Researcher: The target is a CheW-like domain-containing protein, and the binder is a 64-residue minibinder.

Target: MGHAARRGRVPGEALHGRSAPGDRPAVPPVTTSLLDSSAAVRACVFALAGQPFAIDVTQVREVAIFEEWTTVPLAPPHLVGVANLRGDVVPIADARAVLGLPARGGARKVPTLIVEAEGFEVALVIDGDVSLEAFGGIVTLDASSPQPHARWALGFLPDGERLVPLLDPGRLLRALKEAQREEE

Starting binder: PSPKEIPVTDEEVLAMSEDEYVEIMLEQISPAEGVPPSPKARILLRWMLRYFYRNYIRPKRERQ

A model of the two together, with the target as the first chain:
């Protein structure tokens, strides 16, 4: 019963009479200037609301799971709270709202990546597991690209048929710094 | 039982100026009793608290 249907399960792409290795499309066509193969990257890959994101491993200090934190009154959902990390204070930031993702449900534990930019540390909320992966290049697209989350990313990492945003914690930090001027 | 709460009500926060909110919250945030956050942590917290006040608390105050 199980495999009696050996019925023509042949890839339909043998146009030249040979199966091309890597026939899975990984990256849409881009100009050479948009694909920088010299930008080899090792990144921590994680999920937010079931969608994959990445951060350059050189900006990740560790994974930390917080079971205790202090909430700040009337803080927006971007700030879960503040916590003790090795004797210092770190904010626990949830990027879901900035990225247009569904809100995080309540939980006893907050899994995070400790991310660093310009000497500042933030505990970035993640769904859970993190993998360390290597990528041969970054796809960078112009401002007219409809790629989700592009304003917060250095570029995108090809992962089979999808592009994983390589988030830039420095952009979030700089946006926060620039907001300080609005009071004039 | 977590999380812990800073002992200030929502109504008290809504009555604070921006400078009061930032400084009062920073005073209550420490890694341990009597231990201040590091200089870098204080800078980041100040930026975040000011951003939060301007974008979330002030509009809520002004919405009478």
């Amino acid at each position: 019963m199980g495999h009696a249907a050996r019925r023509g399960r042949v890839p339909g792409e043998a146009l030249h009479g040979r199966s091309a290795p890597g026939d899975r499309p990984a990256v849409p066509p881009v100009t050479t200037s948009l694909l920088d193969s010299s930008a080899a990257v090792r990144a921590c890959v994680f999920a937010l609301a079931g969608q994959p994101f990445a951060i350059d491993v050189t900006q990740v200090r560790e994974v930390a799971i917080f079971e205790e934190w202090t909430t700040v009154p009337l803080a927006p959902p971007h700030l879960v709270g503040v916590a003790n990390l090795r004797g210092d204070v770190v904010p626990i930031a949830d990027a879901r709202a900035v990225l247009g993702l569904p809100a995080r449900g309540g939980a006893r534990k907050v899994p995070t990546l400790i991310v660093e930019a310009e000497g500042f540390e933030v505990a970035l909320v993640i769904d859970g597991d993190v993998s360390l992966e290597a990528f041969g290049g970054i796809v960078t697209l112009d401002a007219s690209s409809p790629q989700p989350h592009a304003r917060w990313a250095l570029g995108f990492l090809p992962d089979g048929e999808r592009l994983v945003p390589l988030l830039d914690p420095g952009r979030l930090l700089r946006a926060l710094k620039e907001a300080q001027r609005e009071e004039e | 039982p977590s999380p812990k709460e800073i002992p200030v009500t929502d109504e008290e926060v809504l009555a604070m100026s921006e400078d009061e909110y930032v400084e009062i919250m920073l005073e209550q945030i420490s890694p341990a009793e009597g231990v201040p956050p590091s200089p870098k942590a204080r800078i980041l917290l100040r930026w975040m608290l000011r951003y939060f006040y301007r974008n979330y608390i002030r509009p809520k105050r002004e919405r009478q």

What is the site like?

Modeller: It is largely nonpolar. The binder's N-terminal loop runs along target Trp69 to Thr71, its first two helices gather around Pro73 and Leu74, and its middle crosses Val82 to Val89. Helix 3 covers target Pro91, Phe120 and the region around Lys177. Every residue discussed with a number above 64 is the target's, and the rest are the binder's. All structures and outcomes here come from computation, and none is measured.

Researcher: What does I29R/P31R do in the first round?

Modeller: It is predicted to destabilize the complex greatly. In helix 2, Ile29 lies against target Val82 and Val89, and Pro31 against Gly87 to Val89. Long, charged side chains probably suit those valines poorly, but the variant cannot be placed reliably.

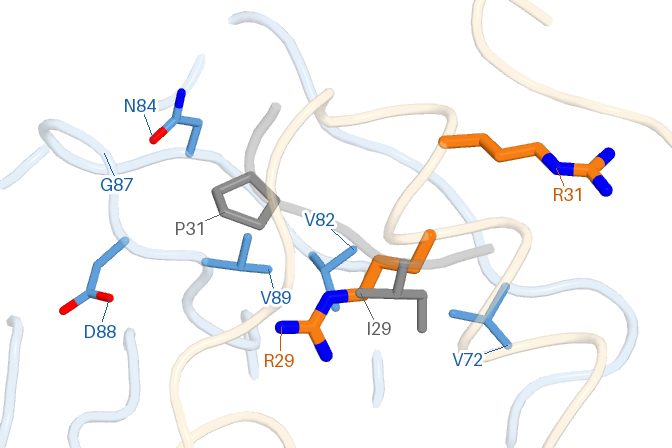
I29R/P31R near target Val82, Asn84 and Val89, with old side chains gray, new ones orange and target residues blue. Dashes in these pictures mark polar contacts in a single prediction; the discussion ignores those that don't recur across predictions.

Researcher: And R50E/Y51R/Y56W, in helix 3?

Modeller: A large predicted loss. Position 50 gives up its hydrogen bond to target Gln180. Arg51 trades contact with Leu176 for Lys177 and a salt bridge to Glu178, while Trp56 stays on Pro76 but leaves His78. The new charge pair evidently does not offset the other changes.

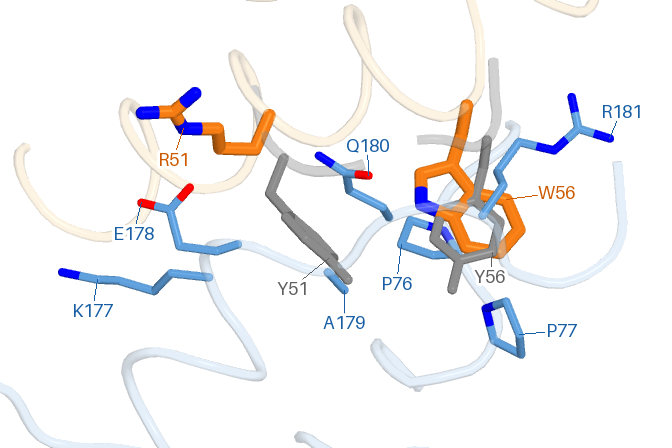
Y56W and Y51R beside target Pro76, Lys177 and Glu178.

Researcher: How does S38V/K40I/K60S fare?

Modeller: It is predicted to destabilize the complex strongly. Ser38, in the loop before helix 3, hydrogen bonds to target Asp88, and Lys40 to the Glu118 backbone; Lys60 only grazes Leu74. Valine and isoleucine side chains cannot make such bonds, which may be why no dependable arrangement emerges.

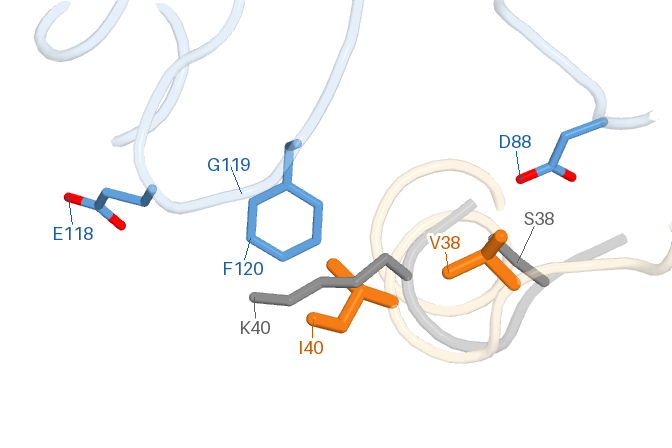
K40I and S38V, laid onto the earlier design's pose, near target Asp88, Glu118 and Phe120.

Researcher: What about the loop mutations S2P/P3R/P37I?

Modeller: The predicted loss is large. Ser2 has no lasting partner, but Pro3 rests on target Trp69 and Thr71, and Pro37 on Val89. Removing these prolines may cost both packing and loop rigidity, though the variant's position is too uncertain to tell.

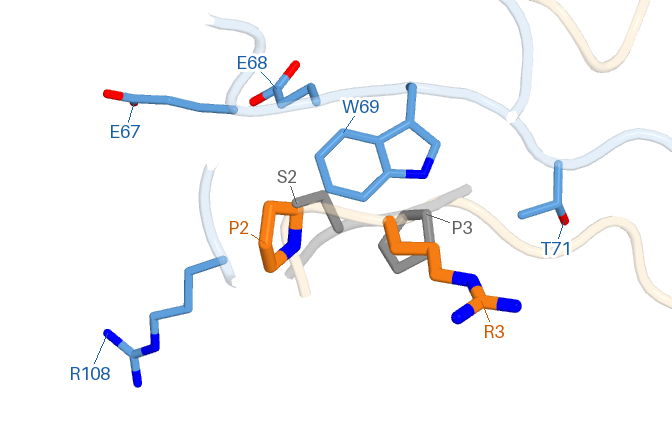
P3R and S2P near target Glu68, Trp69 and Thr71.

Researcher: What comes of Y21F/R58K?

Modeller: A large predicted loss, with a shift in how the binder sits. Phe21 in helix 2 touches target Pro73 but lacks the hydroxyl that bonded to its backbone. Lys58 in helix 3 fails to keep arginine's salt bridge to Glu183. Even similar side chains can drop specific polar contacts.

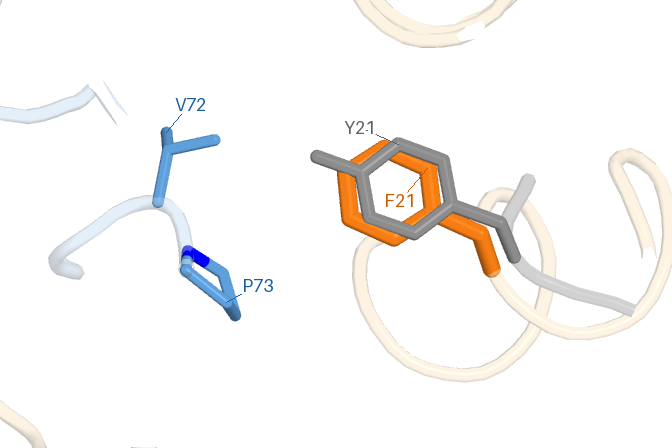
Y21F by target Val72 and Pro73, with the old binder laid onto the new pose.

Researcher: And P3A/W47Q/Y56E?

Modeller: These are predicted to destabilize the complex severely, leaving its geometry unresolved. In helix 3, Trp47 spans target Phe120, Leu173 and Lys177, and Tyr56 meets Pro76 and His78. Smaller polar residues probably cover those surfaces badly, but the loss of Pro3 may also contribute.

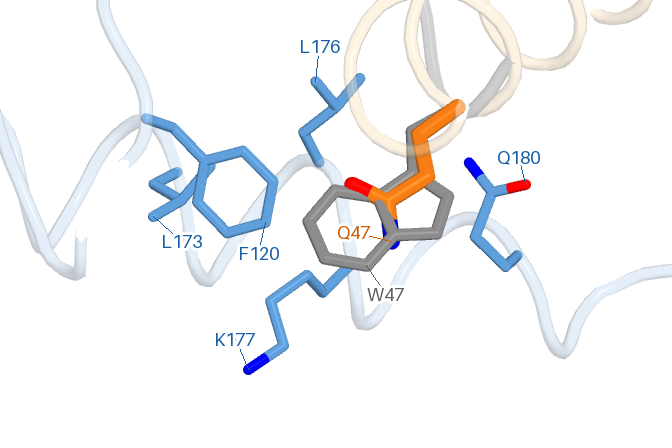
W47Q, laid onto the earlier design's pose, among target Phe120, Leu173 and Lys177.

Researcher: How does K4R/K40Q/Y51S fare?

Modeller: It is predicted to stabilize the complex and becomes the best design so far. Arg4 keeps lysine's backbone pairing with target Trp69 and Thr71, adding a salt bridge to Glu68 and a hydrogen bond to Thr70, as suits its broad guanidinium group. Gln40 bonds to the backbone of Gly119 instead of Glu118, and Ser51 exchanges tyrosine's Leu176 contact for a bond to the Lys177 backbone. Binder Ala32 and Glu33 also reach Thr70, while Pro31 withdraws. No mutation can be credited alone.

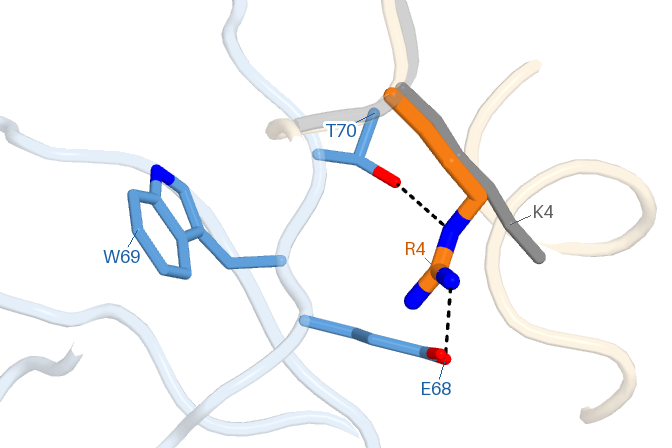
K4R beside target Glu68, Trp69 and Thr70.

Researcher: With those carried forward, what does L14R/Y21F/S38V do?

Modeller: It brings a large predicted loss and no trustworthy placement. Leu14 in helix 1, which touches target Leu74, becomes charged, and the hydroxyls that bond to Pro73 and Asp88 disappear. Y21F and S38V both featured in earlier losses, though never alone.

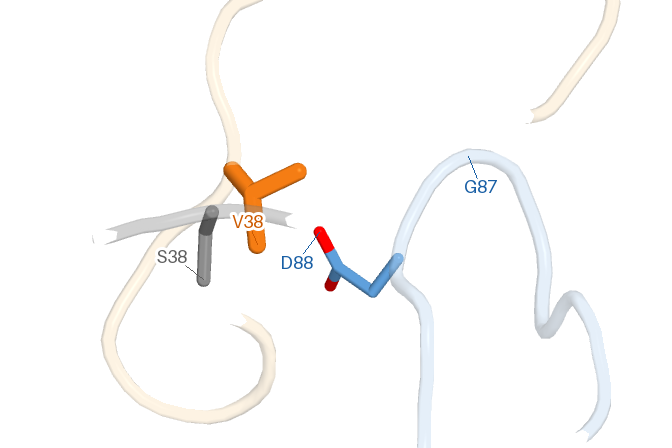
S38V next to target Gly87 and Asp88.

Researcher: And R4K/I6L/V35I?

Modeller: This set is predicted to destabilize the complex greatly, and its contacts cannot be read. It removes the arginine that pairs with target Glu68. It also reshapes Ile6, against Thr70 and Pro73, and Val35, against Asn84, Gly87 and Asp88, so these loops may be sensitive to side-chain shape.

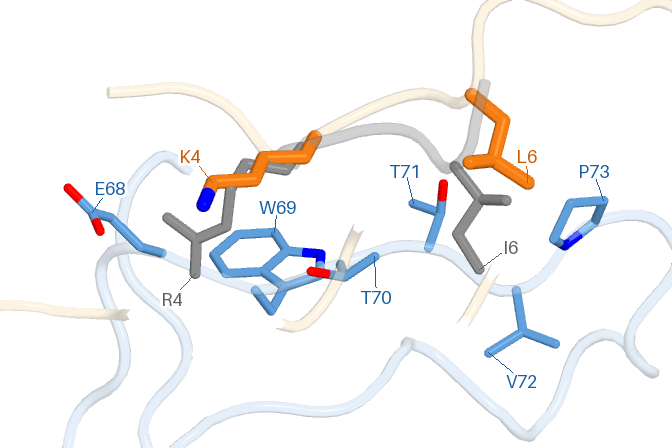
R4K and I6L along target Glu68 to Pro73.

Researcher: What happens with P3M/Q40Y?

Modeller: A large predicted loss. Met3 keeps proline's contacts with target Trp69 and Thr71, while Tyr40 loses the bond to Gly119 and only brushes Phe120. That change or a looser N-terminus could be responsible, despite a new backbone bond from binder Ser2 to Trp69.

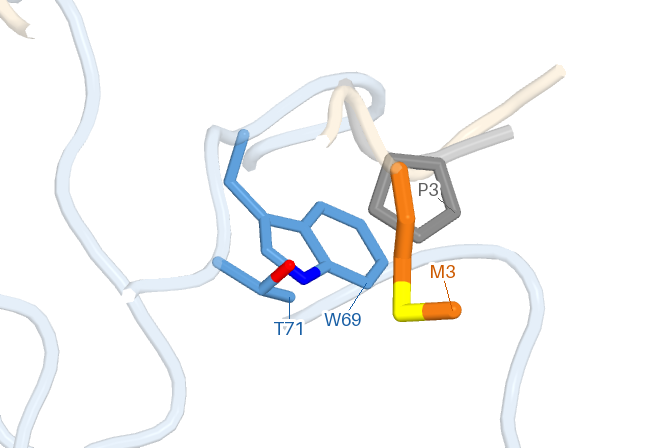
P3M against target Trp69 and Thr71.

Researcher: What about P1E/M48I?

Modeller: It is predicted to destabilize the complex. Position 1 stays marginal, and Ile48 in helix 3 meets target Pro91 as methionine did, so the contacts explain little. An acid near Glu68 or a branched side chain at 48 might be unfavorable.

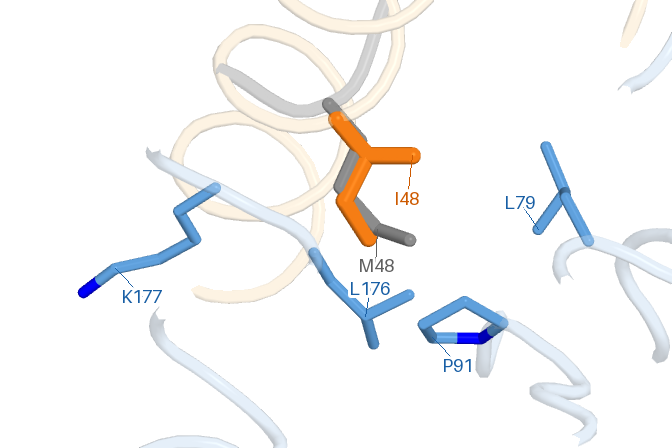
M48I among target Leu79, Pro91, Leu176 and Lys177.

Researcher: How does the round with I29L/V35T/Q40S go?

Modeller: It gives a predicted loss. Leu29 keeps target Val82 but moves from Val89 toward Thr70 and Val72, and binder Ala32 and Glu33 lose contacts with Thr70, perhaps displaced. The more polar Thr35 hardly reaches Gly87, and the shorter Ser40 loses the Gly119 bond.

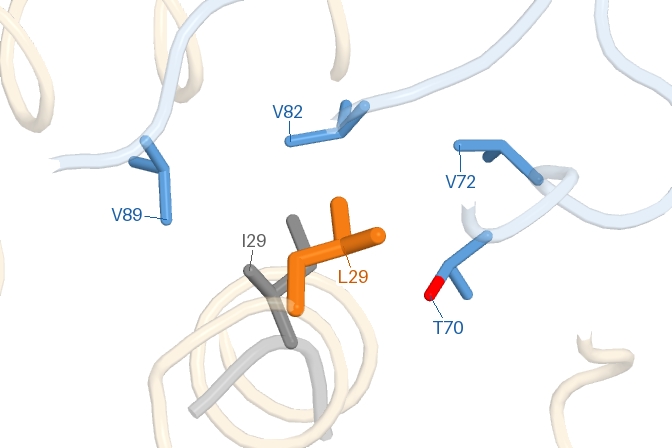
I29L among target Thr70, Val72, Val82 and Val89.

Researcher: And E5S/D10S/Y21K?

Modeller: The predicted loss is large. Ser5 gains a hydrogen bond to target Thr71 and Ser10 stays against Leu74, but Lys21 loses tyrosine's bond to Pro73. Binder Met25 also leaves Pro73 and Arg4 leaves Thr70, suggesting a looser hold on that whole loop.

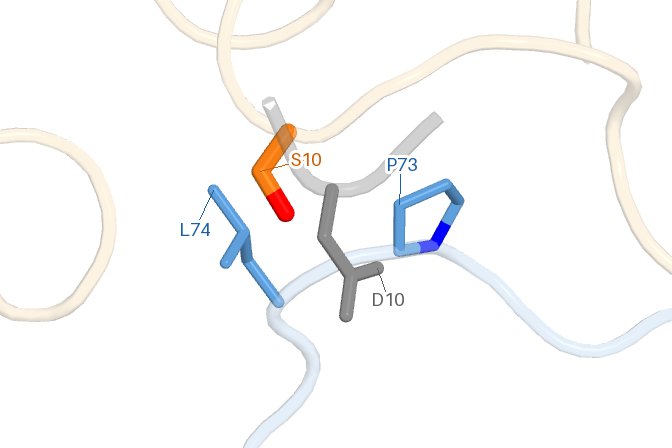
D10S beside target Pro73 and Leu74.

Researcher: What does P3M/Y21M do?

Modeller: It is predicted to destabilize the complex strongly. Met3 again retains target Trp69 and Thr71, whereas Met21 finds no steady partner. Every replacement of Tyr21 removes the hydroxyl that bonds to Pro73, a plausible common cause, although P3M also appears in another large loss.

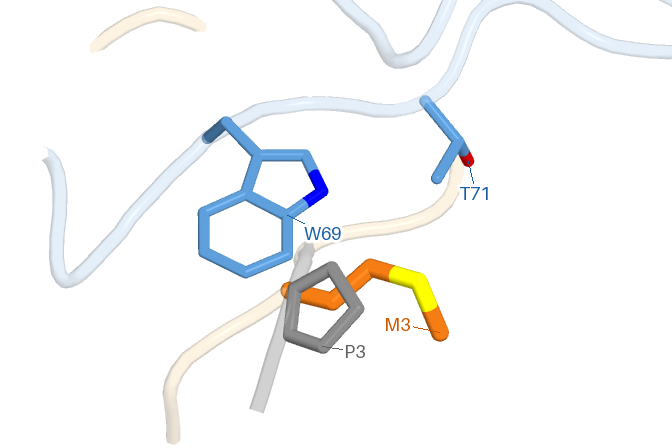
P3M next to target Trp69 and Thr71.

Researcher: What about R4K/I43E/S51Y?

Modeller: A large predicted loss, without a reliable fit. The reversions remove the side chains that bond to target Glu68 and the Lys177 backbone. I43E also puts a charge where helix 3 leans on Phe120, probably a poor match for that nonpolar ring.

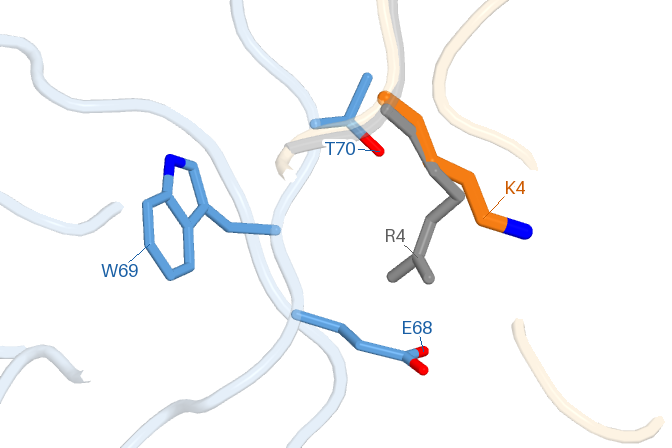
R4K near target Glu68, Trp69 and Thr70.

Researcher: And R4Y/I29V?

Modeller: The pair is predicted to destabilize the complex greatly. Tyrosine cannot form Arg4's salt bridge with target Glu68, and valine offers less bulk than Ile29 to Val82 and Val89. Either could matter, since the variant's placement is unclear.

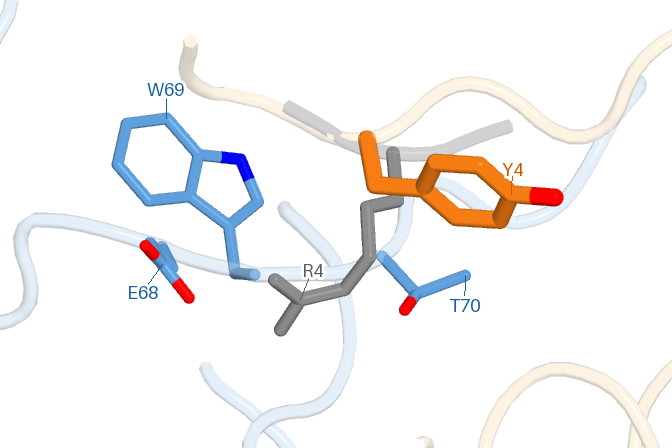
R4Y near target Glu68, Trp69 and Thr70.

Researcher: What happens with P31K/R50H?

Modeller: A predicted gain, making this the best design so far. Neither position holds a steady target contact just before or after the change, so the effect is presumably indirect. Elsewhere, binder Leu45 picks up target Val89 and Phe52 picks up Ala179, while Glu33 loses packing against Thr70 and Tyr56 leaves Gln180. Removing a proline might relax helix 2, but the contacts do not establish why the pair helps.

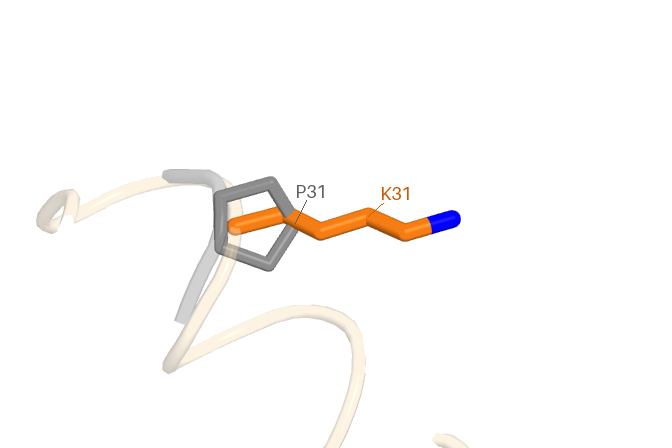
P31K, with no target residue close enough to be drawn.

Researcher: Building on that, how does R4H/E33N/L45I fare?

Modeller: It is predicted to destabilize the complex. His4 keeps the backbone pairing but loses target Glu68 and Thr70. In helix 2, the shorter Asn33 still bonds to Asn84 and now touches Val89, but gives up glutamate's bonds to Thr70 and its contact with Val82 and Ala83. Ile45 stays on Val89, so positions 4 and 33 seem the likelier causes.

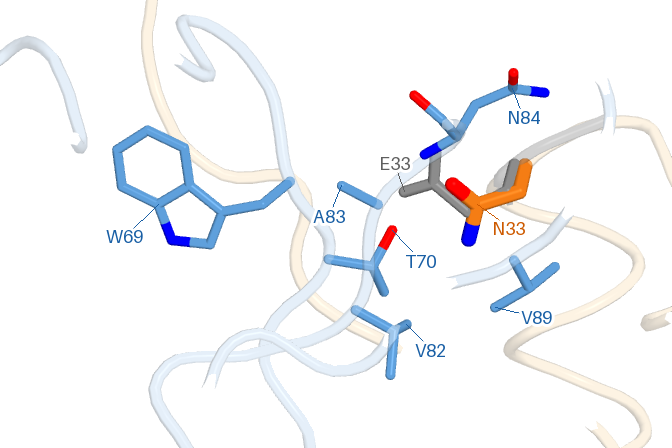
E33N among target Thr70, Val82, Asn84 and Val89.

Researcher: Which design is best overall?

Modeller: The one carrying K4R/P31K/K40Q/R50H/Y51S, a large predicted gain over the start, with a confidently modelled interface.

Its sequence: PSPREIPVTDEEVLAMSEDEYVEIMLEQISKAEGVPPSPQARILLRWMLHSFYRNYIRPKRERQ

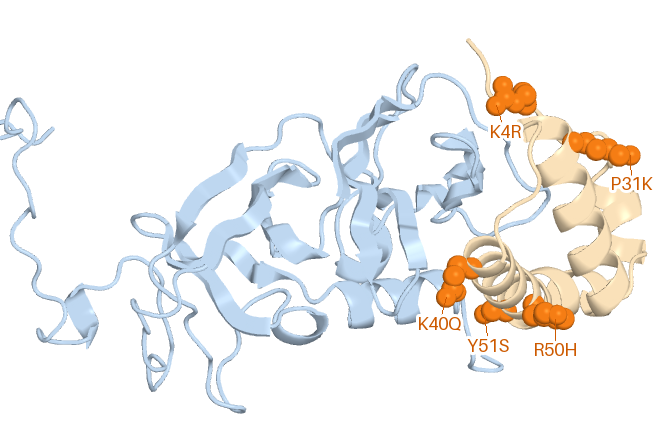
The whole final complex, with the target pale blue, the binder pale orange and side chains that differ from the start as orange spheres.

Researcher: What does this target want from a binder?

Modeller: The predictions favor nonpolar coverage edged with well-placed polar groups, though mutations always come in sets, so each position's role is inferred. Along target Glu68 to Leu74, they favor Pro3, backbone pairing and a salt bridge from Arg4, nonpolar Ile6, Val13, Leu14 and Met25, and the hydroxyl of Tyr21. In the middle, Ile29 and Val35 supply compact packing, Glu33 links target Thr70 and Asn84, and Ser38 bonds to Asp88. On helix 3, hydrophobic Ile43, Leu44, Trp47 and Met48 cover target Pro91, Phe120 and Lys177, aromatic Phe52 and Tyr56 meet Pro76, and small Ser51 bonds to the Lys177 backbone.

The predictions argue against charging the nonpolar contacts, removing the hydroxyls at 21 and 38, or replacing Arg4. Even mild swaps among isoleucine, leucine and valine deserve caution, since they accompany predicted losses throughout.